The starting design is an 87-residue minibinder that lies along an exposed β-strand of its target, a transcriptional repressor.

Target sequence: MQRDTKQRQAIRKAFTDADRPLGPTEVLDLAGEHVDGLGQATVYRAIKAFVDEGWLVPVELPGEPARYELSDKGHHHHFRCRTCGSVFDLVGCVKGLEKLLPKGFKLEDHEILLYGLCDNCA

Starting binder sequence: RTVRLRVRQEGDELVFIFDIRQDGDEIVTRIRLRVRATPEQIEQVRRLFARFGIQGENIEVEDDYDDAEQAAHFEDIERFARRLARQ

Modelled complex:
Amino acid sequence: MQRDTKQRQAIRKAFTDADRPLGPTEVLDLAGEHVDGLGQATVYRAIKAFVDEGWLVPVELPGEPARYELSDKGHHHHFRCRTCGSVFDLVGCVKGLEKLLPKGFKLEDHEILLYGLCDNCA
Amino acid sequence: RTVRLRVRQEGDELVFIFDIRQDGDEIVTRIRLRVRATPEQIEQVRRLFARFGIQGENIEVEDDYDDAEQAAHFEDIERFARRLARQ
Repeated sequence: MQRDTKQRQAIRKAFTDADRPLGPTEVLDLAGEHVDGLGQATVYRAIKAFVDEGWLVPVELPGEPARYELSDKGHHHHFRCRTCGSVFDLVGCVKGLEKLLPKGFKLEDHEILLYGLCDNCA
Repeated sequence: RTVRLRVRQEGDELVFIFDIRQDGDEIVTRIRLRVRATPEQIEQVRRLFARFGIQGENIEVEDDYDDAEQAAHFEDIERFARRLARQ
């Protein structure tokens, strides 16, 4: 019980420290440095609980397992490094997306994902 | 550079997915647009893309169709996608 609280806190800290979308394996690696006995099943359960609470939101990349990030970051987009696979936040606005839709449709939501090389892999 | 359009239905929503690829077939940009659609609007999209072999979730907009009448329907989509690829 207290171990579960410490494990949950370590997972929470991994997300706040990284401040970017993390997959469960990345969470396990980051949080596991601070707490013993952390398993992948525990990470999945904690992430699901945090999503249900509205603290995390999923970030889905095509053909990849879901990643998760803090829900309080406002509108932003994502960049995926082709080499290391890390996902980073892109701040900015893109205008004119509704022009890609057939006439009469109202844009409700959008996501933009760019691919390239990050600073560590460049 | 090529643009591939896919449309997915998720309940009463449609998700338009534009994949922009560079030489070597590598995706450089993905744009996902979600809209809430009436049953009539969903049927409109299905009819518009039925000629491109829709299997519920995928429409290939690029190339396979060399009918001038059909090409006109997709010019605006390709033009907008190319515009975004330059940002």

All structures here are computed, and each change in binding is a prediction rather than a measurement.

The binder's third strand pairs through backbone hydrogen bonds with the target strand running from Glu108 to Tyr115. Beside this seam, binder Phe16, Phe18, Ile31, Leu33 and Val35 cover a greasy patch formed by target Leu97, Leu100, Leu101 and Phe105. The binder's first helix also meets target Phe105, and its second reaches target Leu100. Each step makes substitutions in the parent sequence, the best binder up to that point.

## Step 1: Positions 29, 30, 32 and 77

T29N, R30V, R32N and I77H together may make the binder far less potent than the parent sequence. No reliable pose emerges. Three substitutions fall in the pairing strand, where Thr29 meets target Leu114 and Arg32 forms a salt bridge with target Glu111, but the cause cannot be singled out.

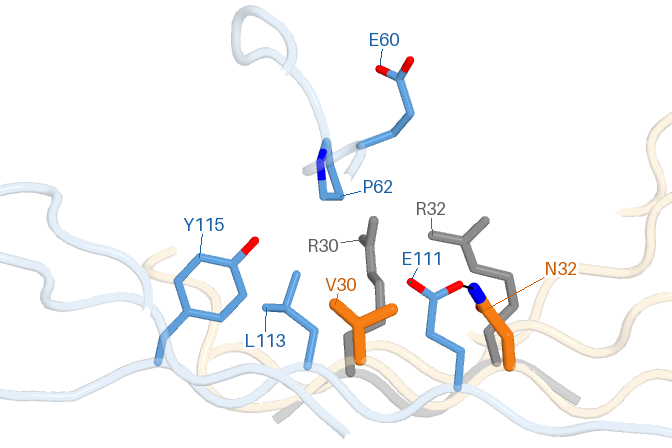
R30V and R32N near target Pro62, Glu111 and Leu113, with old side chains gray, new ones orange and target residues blue. Only one of the repeated predictions is pictured each time, with dashes for its possible hydrogen bonds; the discussion ignores those that don't recur across predictions.

## Step 2: Position 30

For the R30E variant, predicted binding strength grows. Glutamate keeps the backbone bond to target Leu113 but gives up arginine's contact with target Pro62. Binder Arg32 loses its salt bridge, while binder Arg82 gains a hydrogen bond to the backbone of target Tyr115. These exchanges do not clearly explain the gain. R30E is carried forward.

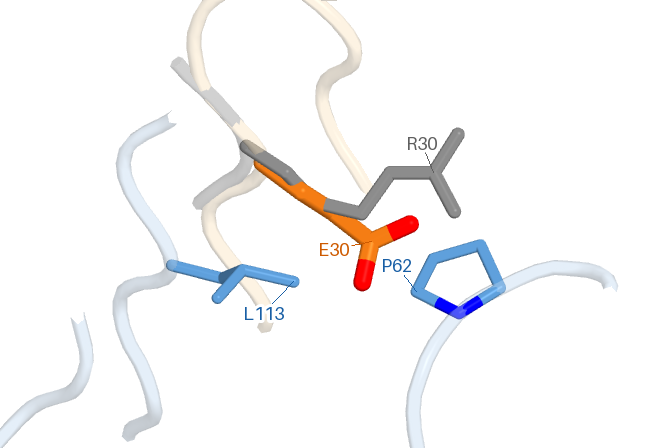
R30E beside target Pro62 and Leu113.

## Step 3: Positions 30, 73, 80 and 84

With E30R, H73M, F80W and L84Q, the computed outcome is strongly positive for binding. Arginine returns to the strand, and the rest reshapes the second helix. Met73 trades histidine's hydrogen bond to target Gly96 for packing that takes in target Leu97. Trp80 keeps phenylalanine's contacts with target Cys93 and Val94 and adds Leu90, Gly92 and Ile112. Gln84 shifts from target Gly92 to Leu90 and Leu114. Broader hydrophobic coverage is a plausible reason, though credit belongs to the set. All four enter the parent sequence.

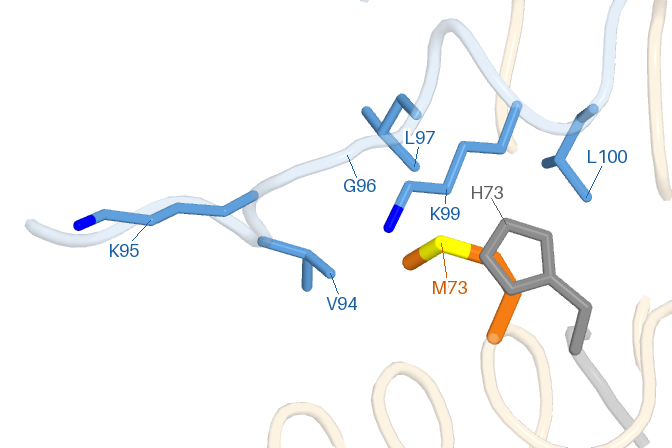
H73M among target Gly96, Leu97, Lys99 and Leu100.

## Step 4: Positions 21, 29, 70 and 80

R21Q, T29V, Q70D and W80I may leave the binder much less potent. The smaller Ile80 loses target Cys93, Val94 and Ile112, while Asp70 lacks glutamine's hydrogen bond to the backbone of target Lys99. Either loss could matter. The parent sequence stays.

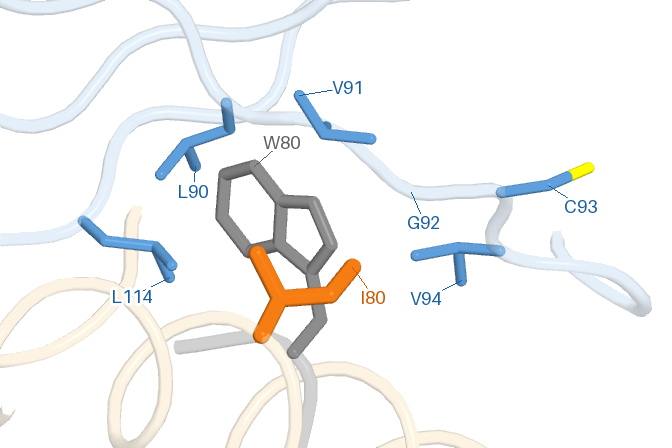
W80I near target Leu90, Gly92 and Leu114, with the old binder laid onto the new pose.

## Step 5: Position 71

For A71R, modelled binding strength shrinks, and the parent sequence is kept. Neither side chain at this helix position steadily touches the target. Contacts shift elsewhere, including loss of binder Ile31 against target Leu97, so any effect is probably indirect.

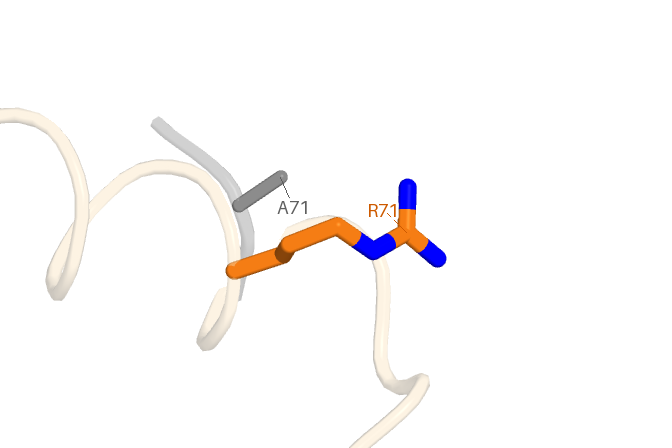
A71R, with no target residue close enough to draw.

## Step 6: Positions 31, 34, 74 and 86

The computed outcome of I31V, R34K, F74H and R86L is strongly negative, and the set is dropped. Lys34 preserves arginine's contacts, but the shorter Val31 only grazes target Leu97, and His74 loses phenylalanine's hold on target Leu100. Thinner cover of these leucines may be responsible.

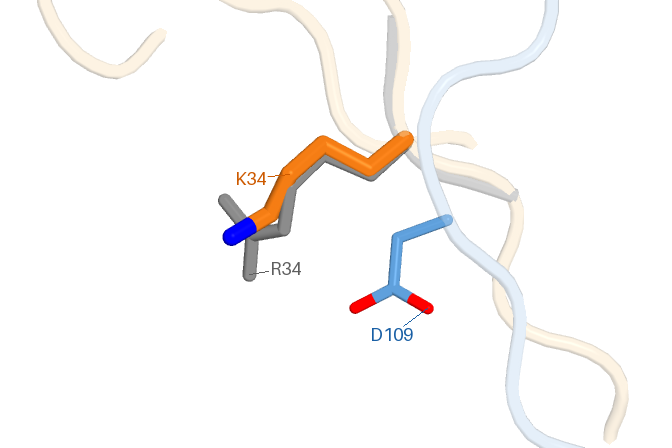
R34K beside target Asp109.

## Step 7: Position 29

T29I may lower the binder's potency, so threonine stays. Both side chains rest on target Leu114, and the added hydrocarbon finds no new partner. Binder Glu26 loses a hydrogen bond to target Arg82, but the contacts offer no firm explanation.

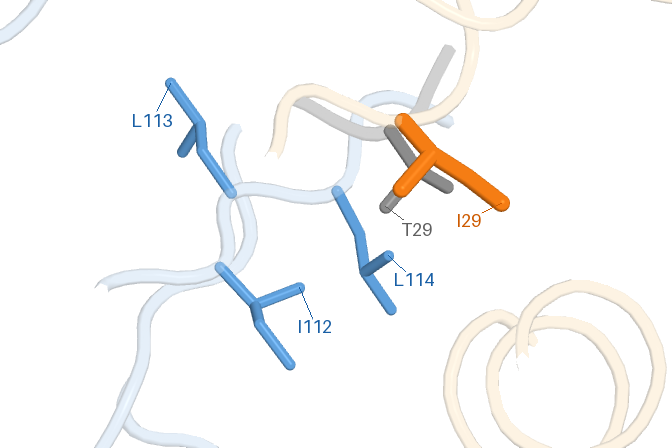
T29I beside target Ile112, Leu113 and Leu114.

## Step 8: Positions 30, 33 and 35

For R30Y, L33W and V35M, predicted binding strength falls sharply, and the set is discarded. The variant has no dependable pose. In the parent sequence, Leu33 nestles among target Leu97, Leu100, Leu101 and Leu107, with Val35 against target Phe105. Larger side chains may crowd this patch.

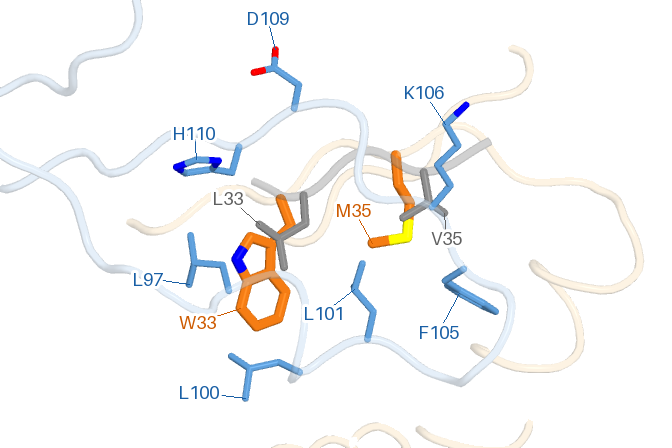
L33W and V35M near target Leu97, Leu100, Leu101 and Phe105.

## Step 9: Position 74

The computed outcome of F74Q is strongly negative for binding. Phenylalanine lies against target Leu100, whereas glutamine makes no lasting contact. This lone substitution suggests that the leucine needs a nonpolar partner here, and could account for much of step 6. Phe74 stays.

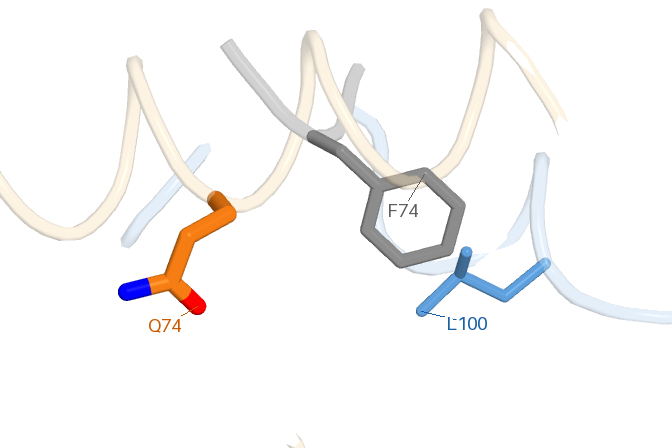
F74Q beside target Leu100.

## Step 10: Positions 27, 34 and 66

I27L, R34V and D66F may make the binder more potent. Leu27 still meets target Leu114, and Val34, a good strand former, keeps the backbone bonds to target Glu108 and Asp109. Loop position 66 remains off the interface. Elsewhere, binder Phe16 gains target Phe105 and binder Leu33 gains target His110, while other contacts lapse. The source of the gain is unclear, and all three join the parent sequence.

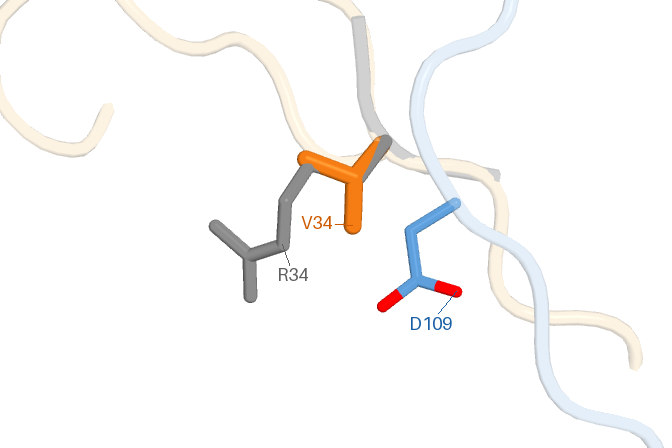
R34V beside target Asp109.

## Step 11: Positions 18, 26, 27 and 35

For F18W, E26R, L27H and V35L, modelled binding strength drops steeply. Trp18 and Leu35 keep their predecessors' partners. Arg26, however, brings a like charge close to target Arg82, and His27 only brushes target Leu114. Repulsion and looser packing may both contribute. None is kept.

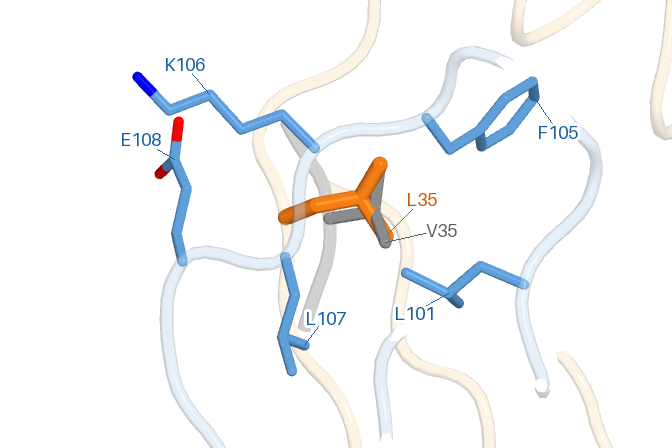
V35L near target Leu101, Phe105 and Lys106.

## Step 12: Position 27

For L27Q, the computed outcome is negative. Glutamine leaves target Leu114 and merely skims target Arg82, Tyr115 and Gly116. A polar amide seems a poor replacement for this hydrophobic contact, so Leu27 stays.

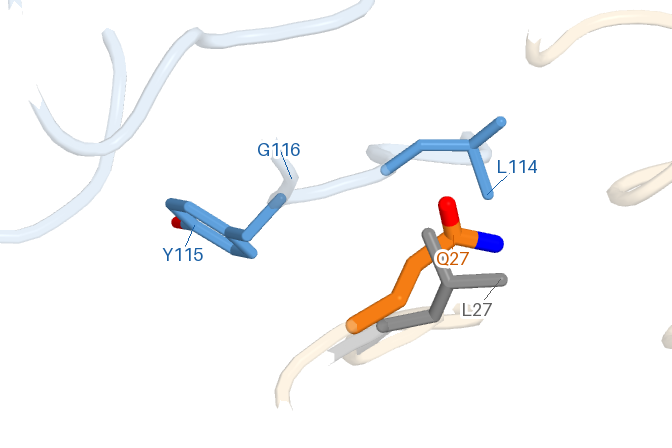
L27Q near target Leu114, Tyr115 and Gly116.

## Step 13: Positions 31, 74 and 87

I31V, F74D and Q87V may render the binder far less potent, and are set aside. Asp74 loses target Leu100, as histidine and glutamine did, and Val31 again scarcely reaches target Leu97. Terminal position 87 stays marginal. Step 9 makes the missing phenylalanine the leading suspect.

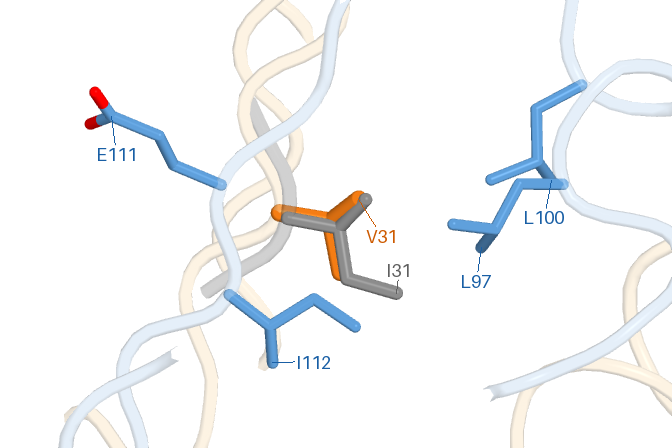
I31V near target Leu97, Leu100, Glu111 and Ile112.

## Step 14: Positions 31, 57 and 73

For I31V, E57N and M73A, predicted binding strength declines. Alanine retains target Leu100 but loses methionine's contacts with target Val94 and Gly96, and Val31 loosens against target Leu97. Position 57 has no steady partner. Two shortened side chains may leave the interface underfilled. The parent sequence stands.

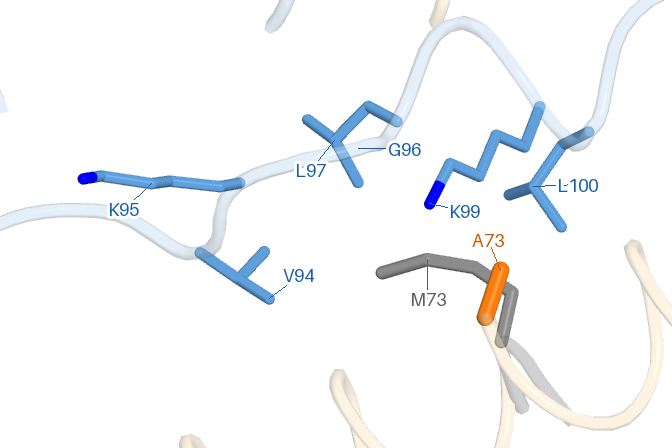
M73A near target Val94, Gly96 and Leu100.

## Step 15: Positions 27, 34, 36 and 87

The computed outcome of L27T, V34L, R36Q and Q87H is negative, so none is retained. Thr27 loses target Leu114, echoing step 12. Leu34 and Gln36 still touch target Asp109 and Glu108 respectively, although removing arginine may weaken attraction to this acidic pair.

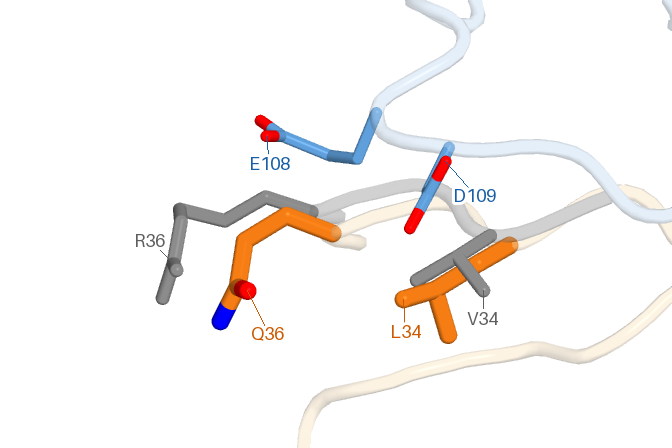
V34L and R36Q beside target Glu108 and Asp109.

## Step 16: Position 73

M73V may leave the binder about as potent as the parent sequence. Valine keeps target Gly96 and Leu100 and exchanges target Val94 for Lys99. Methionine's full length appears unnecessary, but without a gain, Met73 remains.

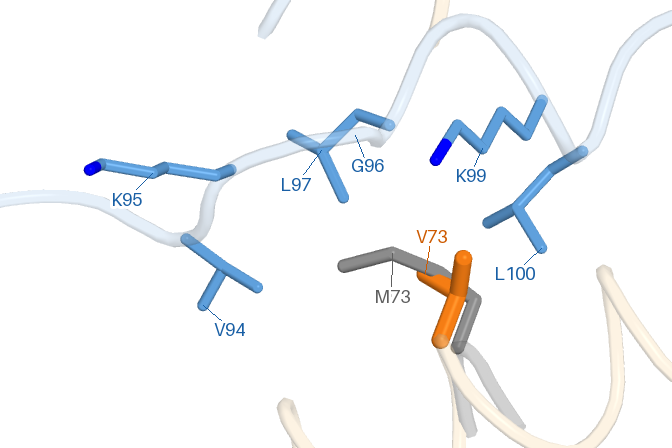
M73V near target Val94, Gly96, Lys99 and Leu100.

## Step 17: Positions 27, 30 and 80

For L27I, R30G and W80M, modelled binding strength shrinks greatly. Ile27 still meets target Leu114. Gly30 keeps its backbone bond but loses target Pro62, and its flexibility may unsettle the strand. Met80 gives up target Cys93 and Ile112, as isoleucine did. The set is dropped.

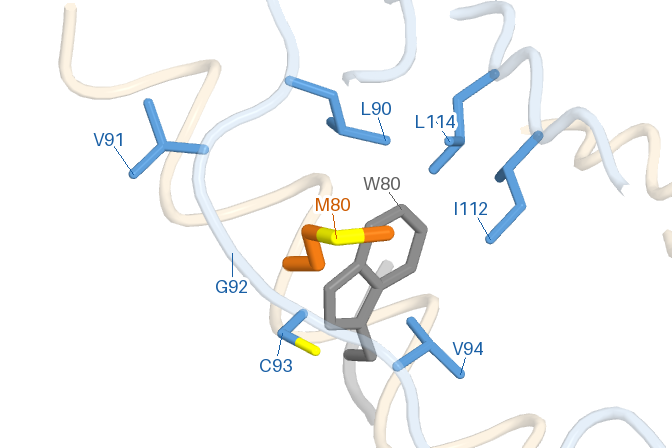
W80M near target Leu90, Val94 and Ile112.

## Step 18: Positions 27, 70, 77 and 81

With L27I, Q70N, I77S and A81R, the computed outcome is strongly negative. Ile27 moves from target Leu114 to Tyr115. Binder positions 70, 77 and 81 lose their steady contacts with target Leu100, Val94 and Leu114 respectively, which probably loosens the second helix's grip. The parent sequence is unchanged.

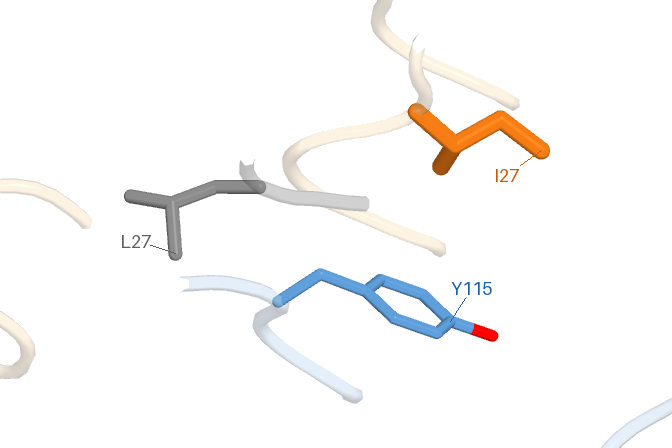
L27I beside target Tyr115, with the old binder laid onto the new pose.

## Step 19: Positions 36, 41 and 84

R36K, Q41I and Q84V may reduce the binder's potency, and are not adopted. Lys36 still meets target Glu108. Ile41 touches target Phe105 but cannot make glutamine's hydrogen bond to the backbone of target Gly104, while Val84 keeps target Leu90 and loses Leu114. Either glutamine may matter.

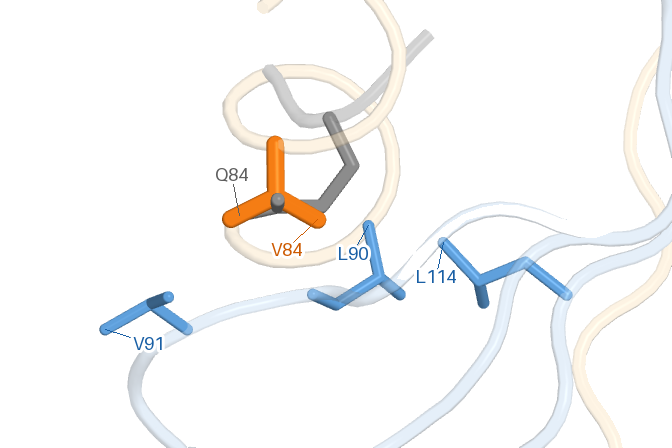
Q84V near target Leu90, Val91 and Leu114.

## What this target wants

The best design comes from step 10 and differs from the start by I27L, R34V, D66F, H73M, F80W and L84Q. It is predicted to bind far better, with a confidently modelled interface.

Final binder sequence: RTVRLRVRQEGDELVFIFDIRQDGDELVTRIRLVVRATPEQIEQVRRLFARFGIQGENIEVEDDYFDAEQAAMFEDIERWARRQARQ

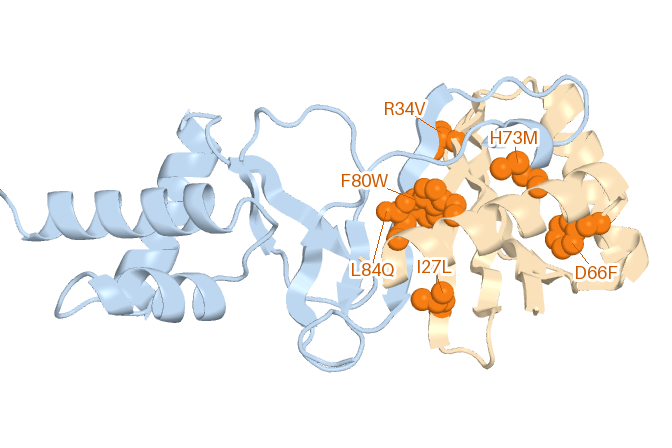
The final complex, with the target pale blue, the binder pale orange and side chains that differ from the start as orange spheres.

The predictions favor a strand that pairs with target Glu108 through Tyr115 using binder positions 28, 30, 32 and 34, with hydrophobic side chains alongside. Binder Leu27 covers target Leu114, while binder Ile31, Leu33 and Val35 fit the patch from target Leu97 to Leu107.

On the second helix, they favor phenylalanine at 74 against target Leu100 and a medium nonpolar residue at 73. Less certainly, since these change only in groups, they favor a broad tryptophan at 80, isoleucine at 77, and glutamines at 41, 70 and 84 that reach target backbone or leucines.

The clearest things to avoid are polar residues at binder positions 27 and 74; I29 and R71 variants also fare worse on their own. Grouped substitutions further caution against shortening 31, enlarging 33 and 35, placing glycine in the pairing strand, or setting a positive charge at 26 beside target Arg82.